Antibody substitutions at the interface with PrgN

The target is the replication control protein PrgN from Enterococcus.

Target sequence: MTINTYVYPHPINVFVIRDLGVSLDRLCELYGFKQSTVASWIHRDRRIESLPVSFIHSLSLASSRSMNTVYSRLLALQDEYDKQLEKNKKKEKERLEDVAEAIPLKETLD

Starting antibody Fv: VH: QVQLQESGPGLVKPSETLSLTCTVSGFSIIYFAWHWVRQAPGKGLEWLGVIYKFGFTQYNTPFTSRLTISVDTSKNQFSLKLSSVTAADTAVYYCARHFDDIMDHWGQGTLVTVSS VL: EIVLTQSPDFQSVTPKEKVTITCRASQSVLSHLHWYQQKPDQSPKLLIKHASTLLSGIPSRFSGSGSGTDFTLTINSLEAEDAATYYCQQVLYTPYTFGQGTKLEIK

The predicted pose of the binder on its target:
């Protein structure tokens, strides 16, 4: 399913956990990043374009990919993430509209 | 010139462990990631998994409980172990080099038959 | 899992004619799609990377196009040596997946 297939929907989580098959803690340990700092980037939805070049370089080394390929892949994951967020906003809007339509009948009878 | 060569037993009994080795020449194994792909007779290609630098692995979903990919840097080799095999695991097994999401070099393949 | 569906499964083709093979992905793979050629009893050979980039040493009669979900491999003037099975592969998301294959034979 869409959101439920992304246990960690942020592009960093998808790349590290699904594509590399490693925990974020383990990656941070190997390349000298604080896990709390990277977790903050994820929780605050930091844009891929604003990530430190050194972090992109570490992913490049870990994955045997060029920095351009890693960056492009992370941007692709970000686009998918943004589309999923927009889809969820539409579902929530539709759900709220459905609730509003269901409630008024009781009020009008009373 | 990069060359990959699969080796291992061509016949494996059901319920046992299939074990293959890919020997790499022309480059050090530590600079790339390495894939295993298989092809059952008359069938298509099936990706099994990859091993990255520092031993990170990613396996195809049906194989996560049975598959182990490992590397031996001192021998410039990487290996596949597939446990609890059945006749459905009969296939030609290929090793391949990974760089930049490209499997640019492949071994010649080795047929493994699972039979009593 | 991203499913790749190739069309046709099989095609018998006259030499010097144009051949088109399609690959449709169950969801967008952007341009992260590769094409392989496999002749009998041989390992797969990479022809085209990233949807449209021809590998060095591959004849210019081969070309690839597409992005997103719909991709095409074209052989503009089929040679007898092109009789083979062709596979598309996506590499955007794990597990990496291959199409079921398209077998080309010469009439």
């Amino acid at each position: 399913m869409t959101i439920n297939t992304y246990v960690y929907p942020h592009p960093i989580n998808v790349f590290v956990i699904r594509d590399l098959g490693v925990s974020l803690d383990r990656l941070c340990e190997l390349y000298g990043f604080k896990q709390s700092t990277v977790a903050s980037w994820i929780h605050r939805d930091r844009r891929i374009e604003s990530l430190p070049v050194s972090f992109i370089h570490s992913l490049s080394l870990a994955s045997s990919r060029s920095m351009n390929t890693v960056y492009s892949r992370l941007l692709a994951l970000q686009d998918e993430y943004d589309k999923q967020l927009e889809k969820n906003k539409k579902k929530e809007k539709e759900r709220l509209e459905d609730v509003a339509e269901a409630i008024p009948l009781k009020e009008t009878l009373d | 010139q990069v060359q990959l060569q699969e080796s291992g037993p061509g016949l494996v009994k059901p319920s046992e462990t299939l074990s293959l080795t890919c020997t790499v020449s022309g480059f050090s194994i530590i600079y790339f990631a390495w894939h295993w792909v298989r092809q059952a007779p008359g069938k298509g290609l099936e990706w099994l998994g990859v091993i990255y630098k520092f031993g990170f692995t990613q396996y195809n979903t049906p194989f996560t409980s049975r598959l182990t990919i490992s590397v031996d840097t001192s021998k410039n080799q990487f290996s596949l172990k597939l446990s609890s095999v059945t006749a459905a695991d009969t296939a030609v097994y290929y090793c391949a080099r990974h760089f930049d999401d490209i499997m640019d070099h492949w071994g010649q393949g080795t047929l493994v038959t699972v039979s009593s | 899992e991203i499913v790749l569906t190739q069309s046709p499964d099989f095609q018998s083709v006259t030499p010097k004619e144009k051949v088109t093979i399609t690959c449709r992905a169950s969801q967008s793979v952007l341009s992260h799609l590769h094409w392989y050629q496999q002749k009998p009893d041989q390992s797969p050979k990479l022809l085209i990377k990233h949807a449209s980039t021809l590998l060095s040493g591959i004849p210019s009669r081969f070309s690839g196009s597409g992005s997103g979900t719909d991709f095409t491999l074209t052989i503009n003037s089929l040679e007898a040596e092109d009789a083979a099975t062709y596979y598309c592969q996506q590499v955007l998301y794990t597990p990496y997946t291959f199409g079921q294959g398209t077998k080309l034979e010469i009439k």

Every structure and outcome here comes from computation, and none has been measured in an experiment.

The first design changes HC Gln58 to Asp (HC and LC are the antibody's heavy and light chains, each numbered sequentially). This CDR-H2 glutamine hydrogen-bonds to the backbone of target Arg18. The design is predicted to bind far more weakly than the starting antibody, which serves as the template until something improves on it. No reliable pose emerges, so the reason must be inferred: an amide can donate a hydrogen bond to a backbone carbonyl, while a charged aspartate cannot.

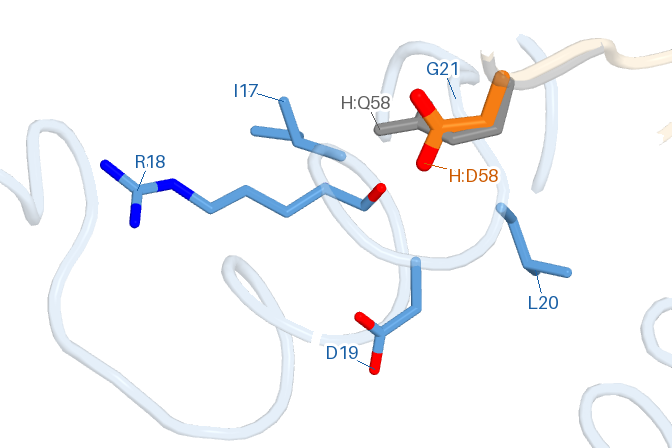
HC Gln58 to Asp, overlaid on the template's pose near target Ile17 through Gly21, with the old side chain gray, the new one orange and target residues blue. Only one of the repeated predictions is pictured each time, with dashes for its possible hydrogen bonds; the text counts only contacts that most of the models share.

In CDR-H3, HC His98 to Arg replaces a ring that hydrogen-bonds to the backbone of target Ser63 and rests against Ser64. The substitution is a large predicted loss for binding, and histidine stays. The antibody cannot be placed with confidence. A long, positively charged side chain may be a poor match for a stretch of the target that already carries Arg65.

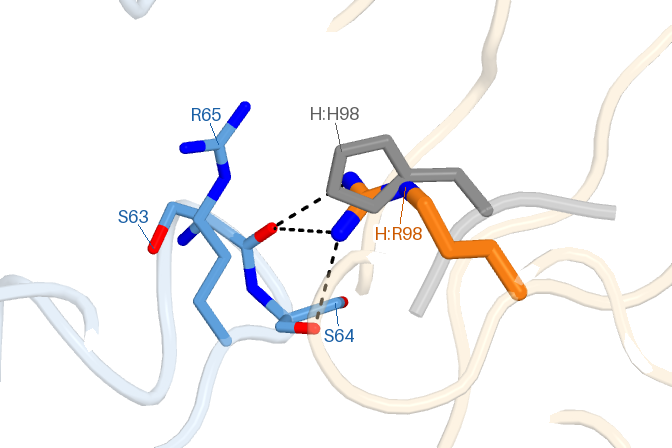
HC His98 to Arg, with target Ser63, Ser64 and Arg65.

The next design pairs HC Gln58 to Lys with HC Asp101 to Glu. Gln58 bonds to the backbone of target Arg18, and Asp101, in CDR-H3, forms a salt bridge with target Arg65. With both introduced, predicted affinity falls steeply, and neither is kept. There is no dependable pose to inspect. Lysine brings a positive charge near target Arg18, and glutamate extends the reach of the acid, so either or both could be responsible.

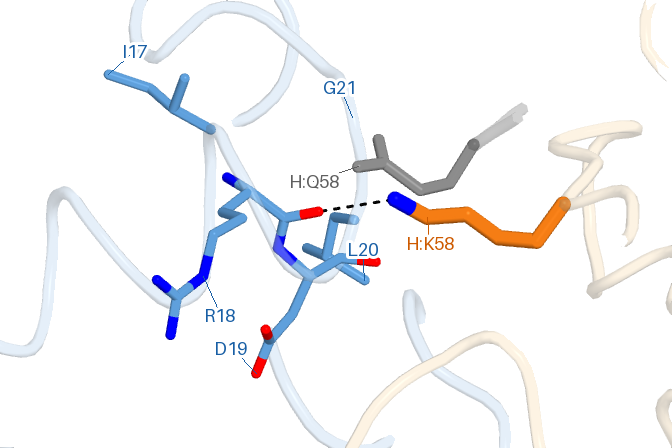
HC Gln58 to Lys, with target Ile17 through Gly21.

HC Asp100 to Pro alters a CDR-H3 residue that hydrogen-bonds to the backbones of target Ser64 and Ser66 and to the side chains of Ser66 and Thr69. When proline is introduced, the modelled complex is far weaker, and the template stands. The binding geometry becomes uncertain. Proline has neither a carboxylate nor a backbone NH, and it restricts the loop's shape, so it probably cannot sustain this network.

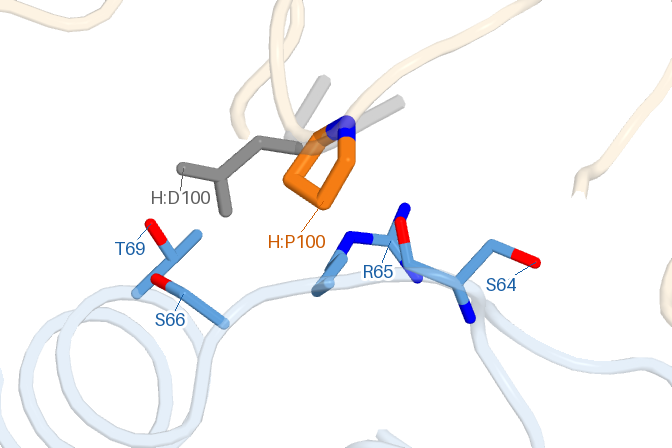
HC Asp100 to Pro, overlaid on the template's pose, with target Ser64, Arg65, Ser66 and Thr69.

Another design combines HC Phe32 to Leu with HC Phe56 to Met. Phe32, in CDR-H1, only grazes target Ser64, while Phe56, in CDR-H2, lies against target Val22, Arg26 and Leu30. For this binder, predicted association is strongly disfavored relative to the template, so both phenylalanines remain. No trustworthy pose results. Methionine may cover the patch less well than a flat ring, or Phe32 may support the antibody's own loops, but the pairing leaves the cause unresolved.

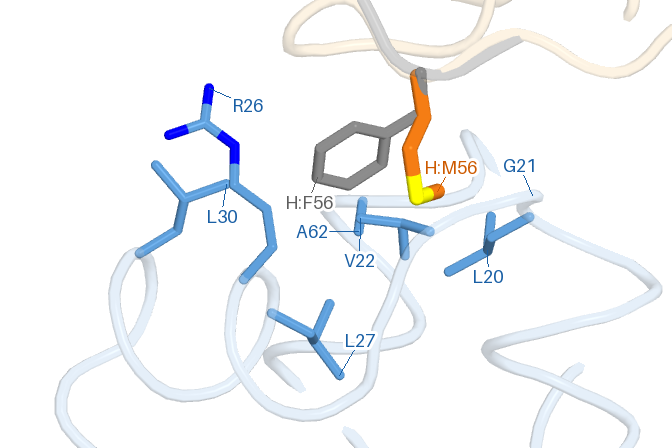
HC Phe56 to Met, overlaid on the template's pose, with target residues including Val22, Arg26, Leu30 and Ala62.

HC Gln58 to Asn shortens by a carbon the side chain that reaches the backbone of target Arg18. This binder is predicted to bind far more strongly, and it becomes the template. Asn58 hydrogen-bonds to the backbones of target Asp19 and Leu20 and sits against Leu20.

Contacts shift elsewhere too. HC Phe54 trades target Leu30 for Leu61, HC Phe56 reaches target Ala62, and HC Asp101 meets target Thr69, while HC Ala33 and HC Tyr52 lose hydrogen bonds to target Ser64 and Asp19, respectively. The shorter amide seems to let the antibody settle differently. Aspartate is nearly the same size and fares badly, which suggests that a neutral hydrogen-bond donor matters as well as length.

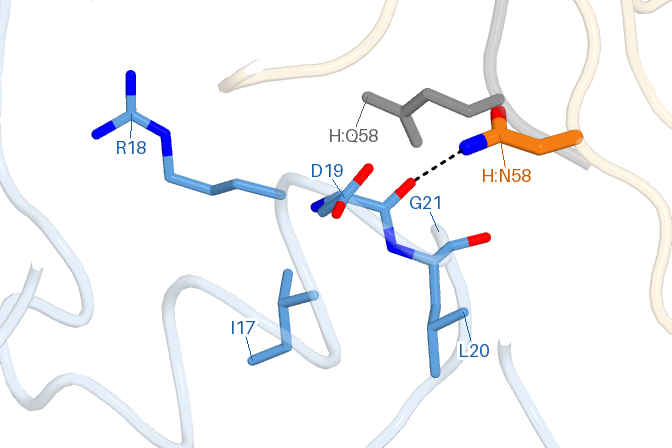
HC Gln58 to Asn, with target Ile17 through Gly21.

HC Lys53 to Pro replaces a CDR-H2 residue that leans on target Leu61. The substitution is predicted to be about neutral for binding and is not adopted. Proline contacts target Ser64 instead, and the backbones of HC Ala33 and HC His98 gain hydrogen bonds to that serine. HC Phe54 moves from target Leu61 to Tyr31, while HC Phe56 and HC His98 lose their packing against target Ala62 and Ser64, respectively. The gains and losses plausibly cancel.

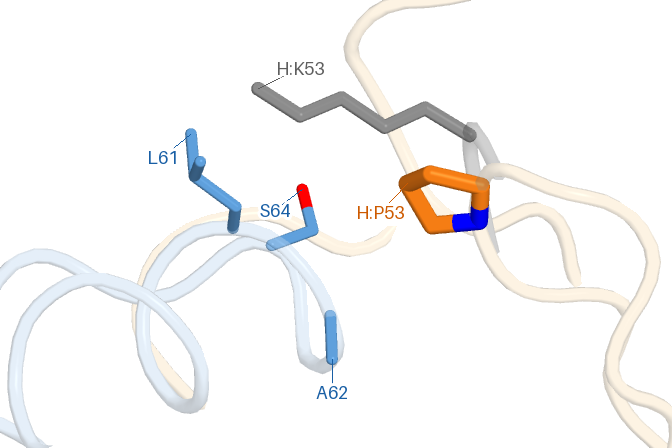
HC Lys53 to Pro, with target Leu61, Ala62 and Ser64.

HC Asp101 to Asn swaps an acid for an amide of similar size. In the template, the aspartate forms salt bridges with target Arg65 and Arg73 and touches Thr69. With asparagine introduced, computed affinity drops sharply, and aspartate is retained. Although no reliable pose is available, so small a change in shape points to the negative charge as what these arginines need.

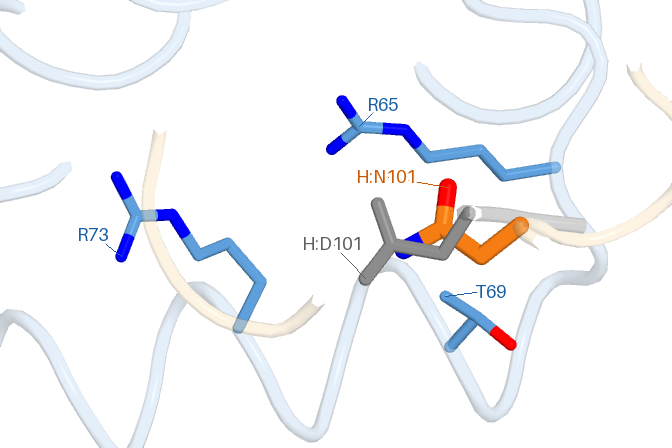
HC Asp101 to Asn, with target Arg65, Thr69 and Arg73.

In CDR-L1, LC His32 to Tyr changes a residue that only brushes target Arg73 and Ala76. When tyrosine is introduced, the predicted complex is tighter, and this design becomes the template. Tyr32 packs against target Arg73, and HC Phe54 regains contact with target Tyr31. The larger ring probably offers the arginine a better surface to lie on, a common partnership between aromatic and positively charged groups.

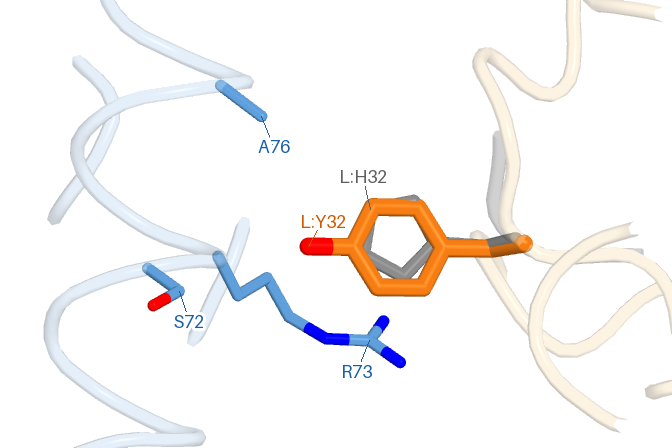
LC His32 to Tyr, with target Ser72, Arg73 and Ala76.

HC Tyr52 to Asn puts a small polar side chain in place of a CDR-H2 ring that contacts target Leu20 and Ser63. Association is predicted to be strongly disfavored relative to the template, which keeps its tyrosine. The variant has no well-defined placement on the target. Asparagine is likely too short and too polar to replace the ring's packing against the leucine.

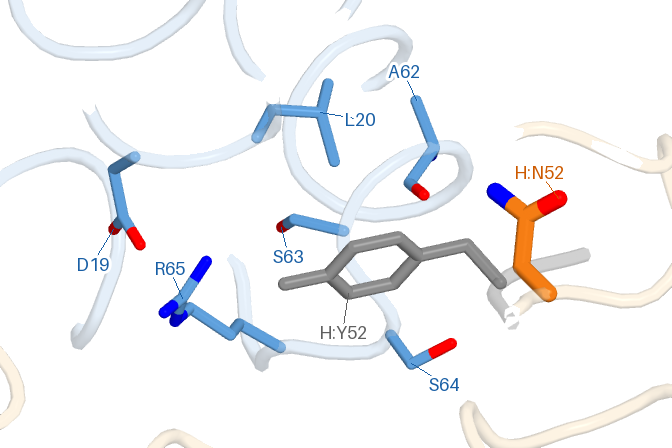
HC Tyr52 to Asn, overlaid on the template's pose, with target Asp19, Leu20 and Ala62 through Arg65.

HC Asp101 to Tyr places an aromatic ring where the acid pairs with target Arg65 and Arg73. This binder is expected to bind far more weakly than the template and is set aside. Tyrosine hydrogen-bonds to target Asp19 and packs against Asp19, Arg65 and Thr69, and HC Phe56 and HC Phe99 pick up contacts. However, the salt bridges vanish, HC Asn58 loses its bond to target Asp19, and LC Leu30 leaves target Ala76 and Glu80. Together with the asparagine result, this suggests that the charge is worth more here than added packing.

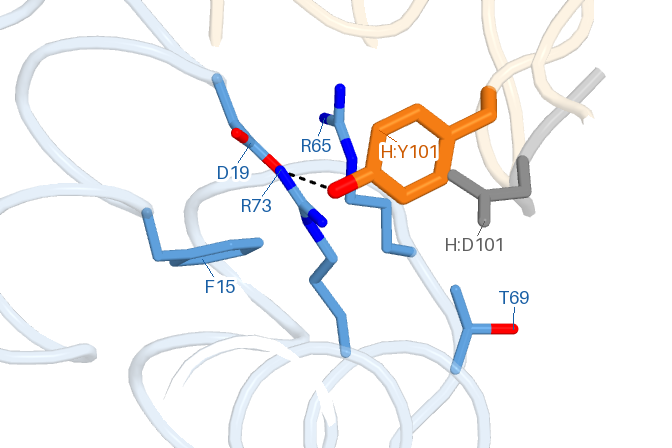
HC Asp101 to Tyr, with target Phe15, Asp19, Arg65, Thr69 and Arg73.

In CDR-L3, LC Tyr93 to Gln comes together with LC Thr94 to Asp. Tyr93 hydrogen-bonds to target Tyr8 and lies against Val14 and Arg18, while Thr94 bonds to the backbone of target Arg18 and touches Asp19. The pair is a large predicted loss for binding and is dropped. No convincing pose is found. Removing the ring and placing an acid beside target Asp19 are both plausible causes, and this design cannot separate them.

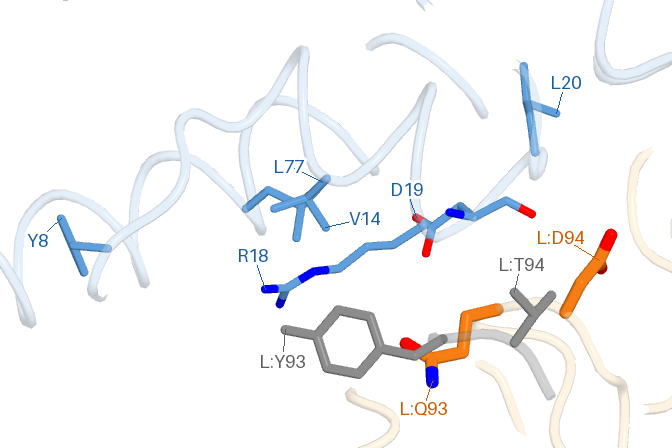
LC Tyr93 to Gln and LC Thr94 to Asp, with target Tyr8, Val14, Arg18, Asp19, Leu20 and Leu77.

HC Phe56 to Trp enlarges the ring that covers target Val22, Arg26, Leu30 and Ala62. With tryptophan introduced, predicted affinity holds roughly steady, and the template is unchanged. The new ring keeps target Val22 and Leu30 but not the others, and LC Tyr93 loses its bond to target Tyr8. This patch appears to accept either aromatic residue without rewarding extra bulk.

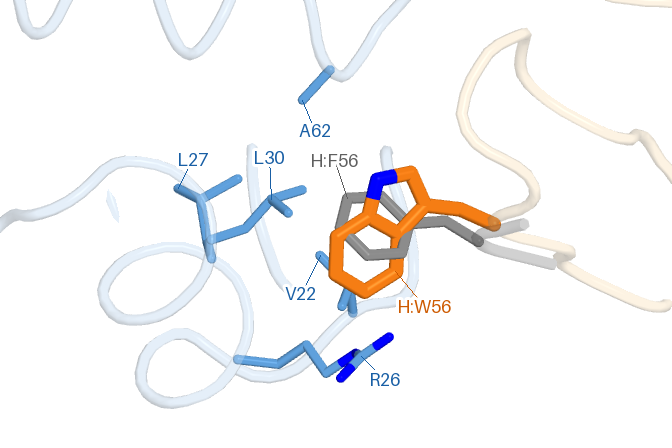
HC Phe56 to Trp, with target Val22, Arg26, Leu27, Leu30 and Ala62.

The next design joins HC Lys53 to Pro with HC His98 to Trp. Lys53 now makes only glancing contact with target Leu61, Ala62 and Ser64, and His98 rests on target Ser64. When both are introduced, the modelled complex is tighter, and both enter the template. Pro53 stays at the fringe, while Trp98 hydrogen-bonds to the backbone of target Ser63 and, through its own backbone, to Ser64. HC Phe99 gains packing against target Ser64 and Arg65, and LC Tyr93 switches its hydrogen bond from target Tyr8 to Arg18.

Proline alone is neutral on an earlier template, so tryptophan is the likelier contributor, though it is not tested alone and the two may cooperate. Unlike arginine, it preserves histidine's combination of an aromatic ring and an NH donor.

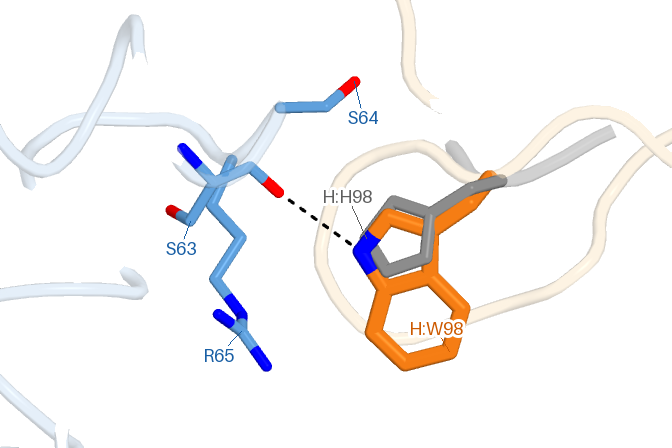
HC His98 to Trp, with target Ser63, Ser64 and Arg65.

LC Leu92 to Phe changes a CDR-L3 residue whose backbone hydrogen-bonds to target Arg73. For this binder, predicted association is on par with the template, so leucine stays. Phenylalanine keeps that bond and adds contact with target Leu77, while HC Asn58 loses its bond to target Asp19. These changes may offset each other, or the position may work mainly through its backbone.

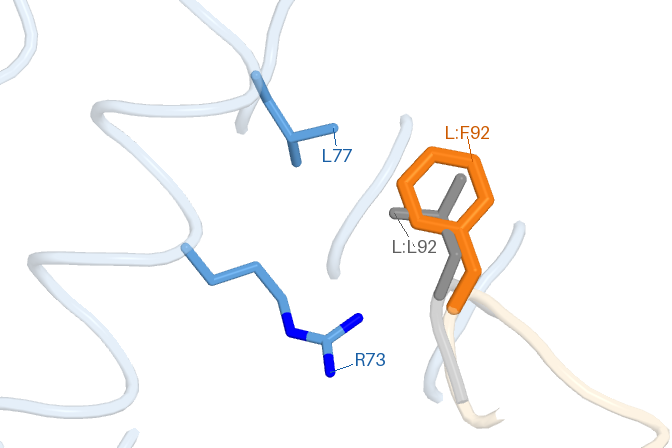
LC Leu92 to Phe, with target Arg73 and Leu77.

The best design carries HC Lys53 to Pro, HC Gln58 to Asn, HC His98 to Trp and LC His32 to Tyr. It is predicted to bind far more strongly than the starting antibody, and its interface is modelled with confidence.

Best design: VH: QVQLQESGPGLVKPSETLSLTCTVSGFSIIYFAWHWVRQAPGKGLEWLGVIYPFGFTNYNTPFTSRLTISVDTSKNQFSLKLSSVTAADTAVYYCARWFDDIMDHWGQGTLVTVSS VL: EIVLTQSPDFQSVTPKEKVTITCRASQSVLSYLHWYQQKPDQSPKLLIKHASTLLSGIPSRFSGSGSGTDFTLTINSLEAEDAATYYCQQVLYTPYTFGQGTKLEIK

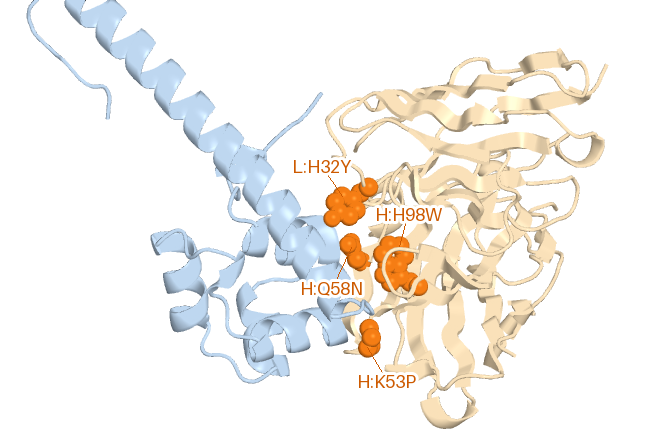
The whole final complex, with the target pale blue, the antibody pale orange and the side chains that differ from the start as orange spheres.

Against PrgN, the predictions favor an acid at HC 101 to pair with target Arg65 and Arg73, and an aspartate at HC 100 to bond with target Ser64, Ser66 and Thr69. They favor neutral hydrogen-bond donors facing the target's exposed backbone: a short amide at HC 58 for Asp19 and Leu20, and a ring NH at HC 98 for Ser63, best supplied here by tryptophan alongside HC Pro53. Aromatic rings provide much of the packing, with HC Tyr52 on target Leu20, HC Phe54 and HC Phe56 on target Val22 and Leu30, and LC Tyr32 on target Arg73. LC Tyr93 and LC Thr94 hold the edge at target Arg18 and Asp19.

The predictions argue against removing the charge at HC 101, shrinking HC Tyr52 to a small polar residue, or placing aspartate at HC 58, arginine at HC 98 or proline at HC 100. The paired substitutions at HC 58 and 101, HC 32 and 56, and LC 93 and 94 are disfavored too, though only as pairs. Extra bulk at HC 56 or LC 92 is tolerated but brings no predicted gain.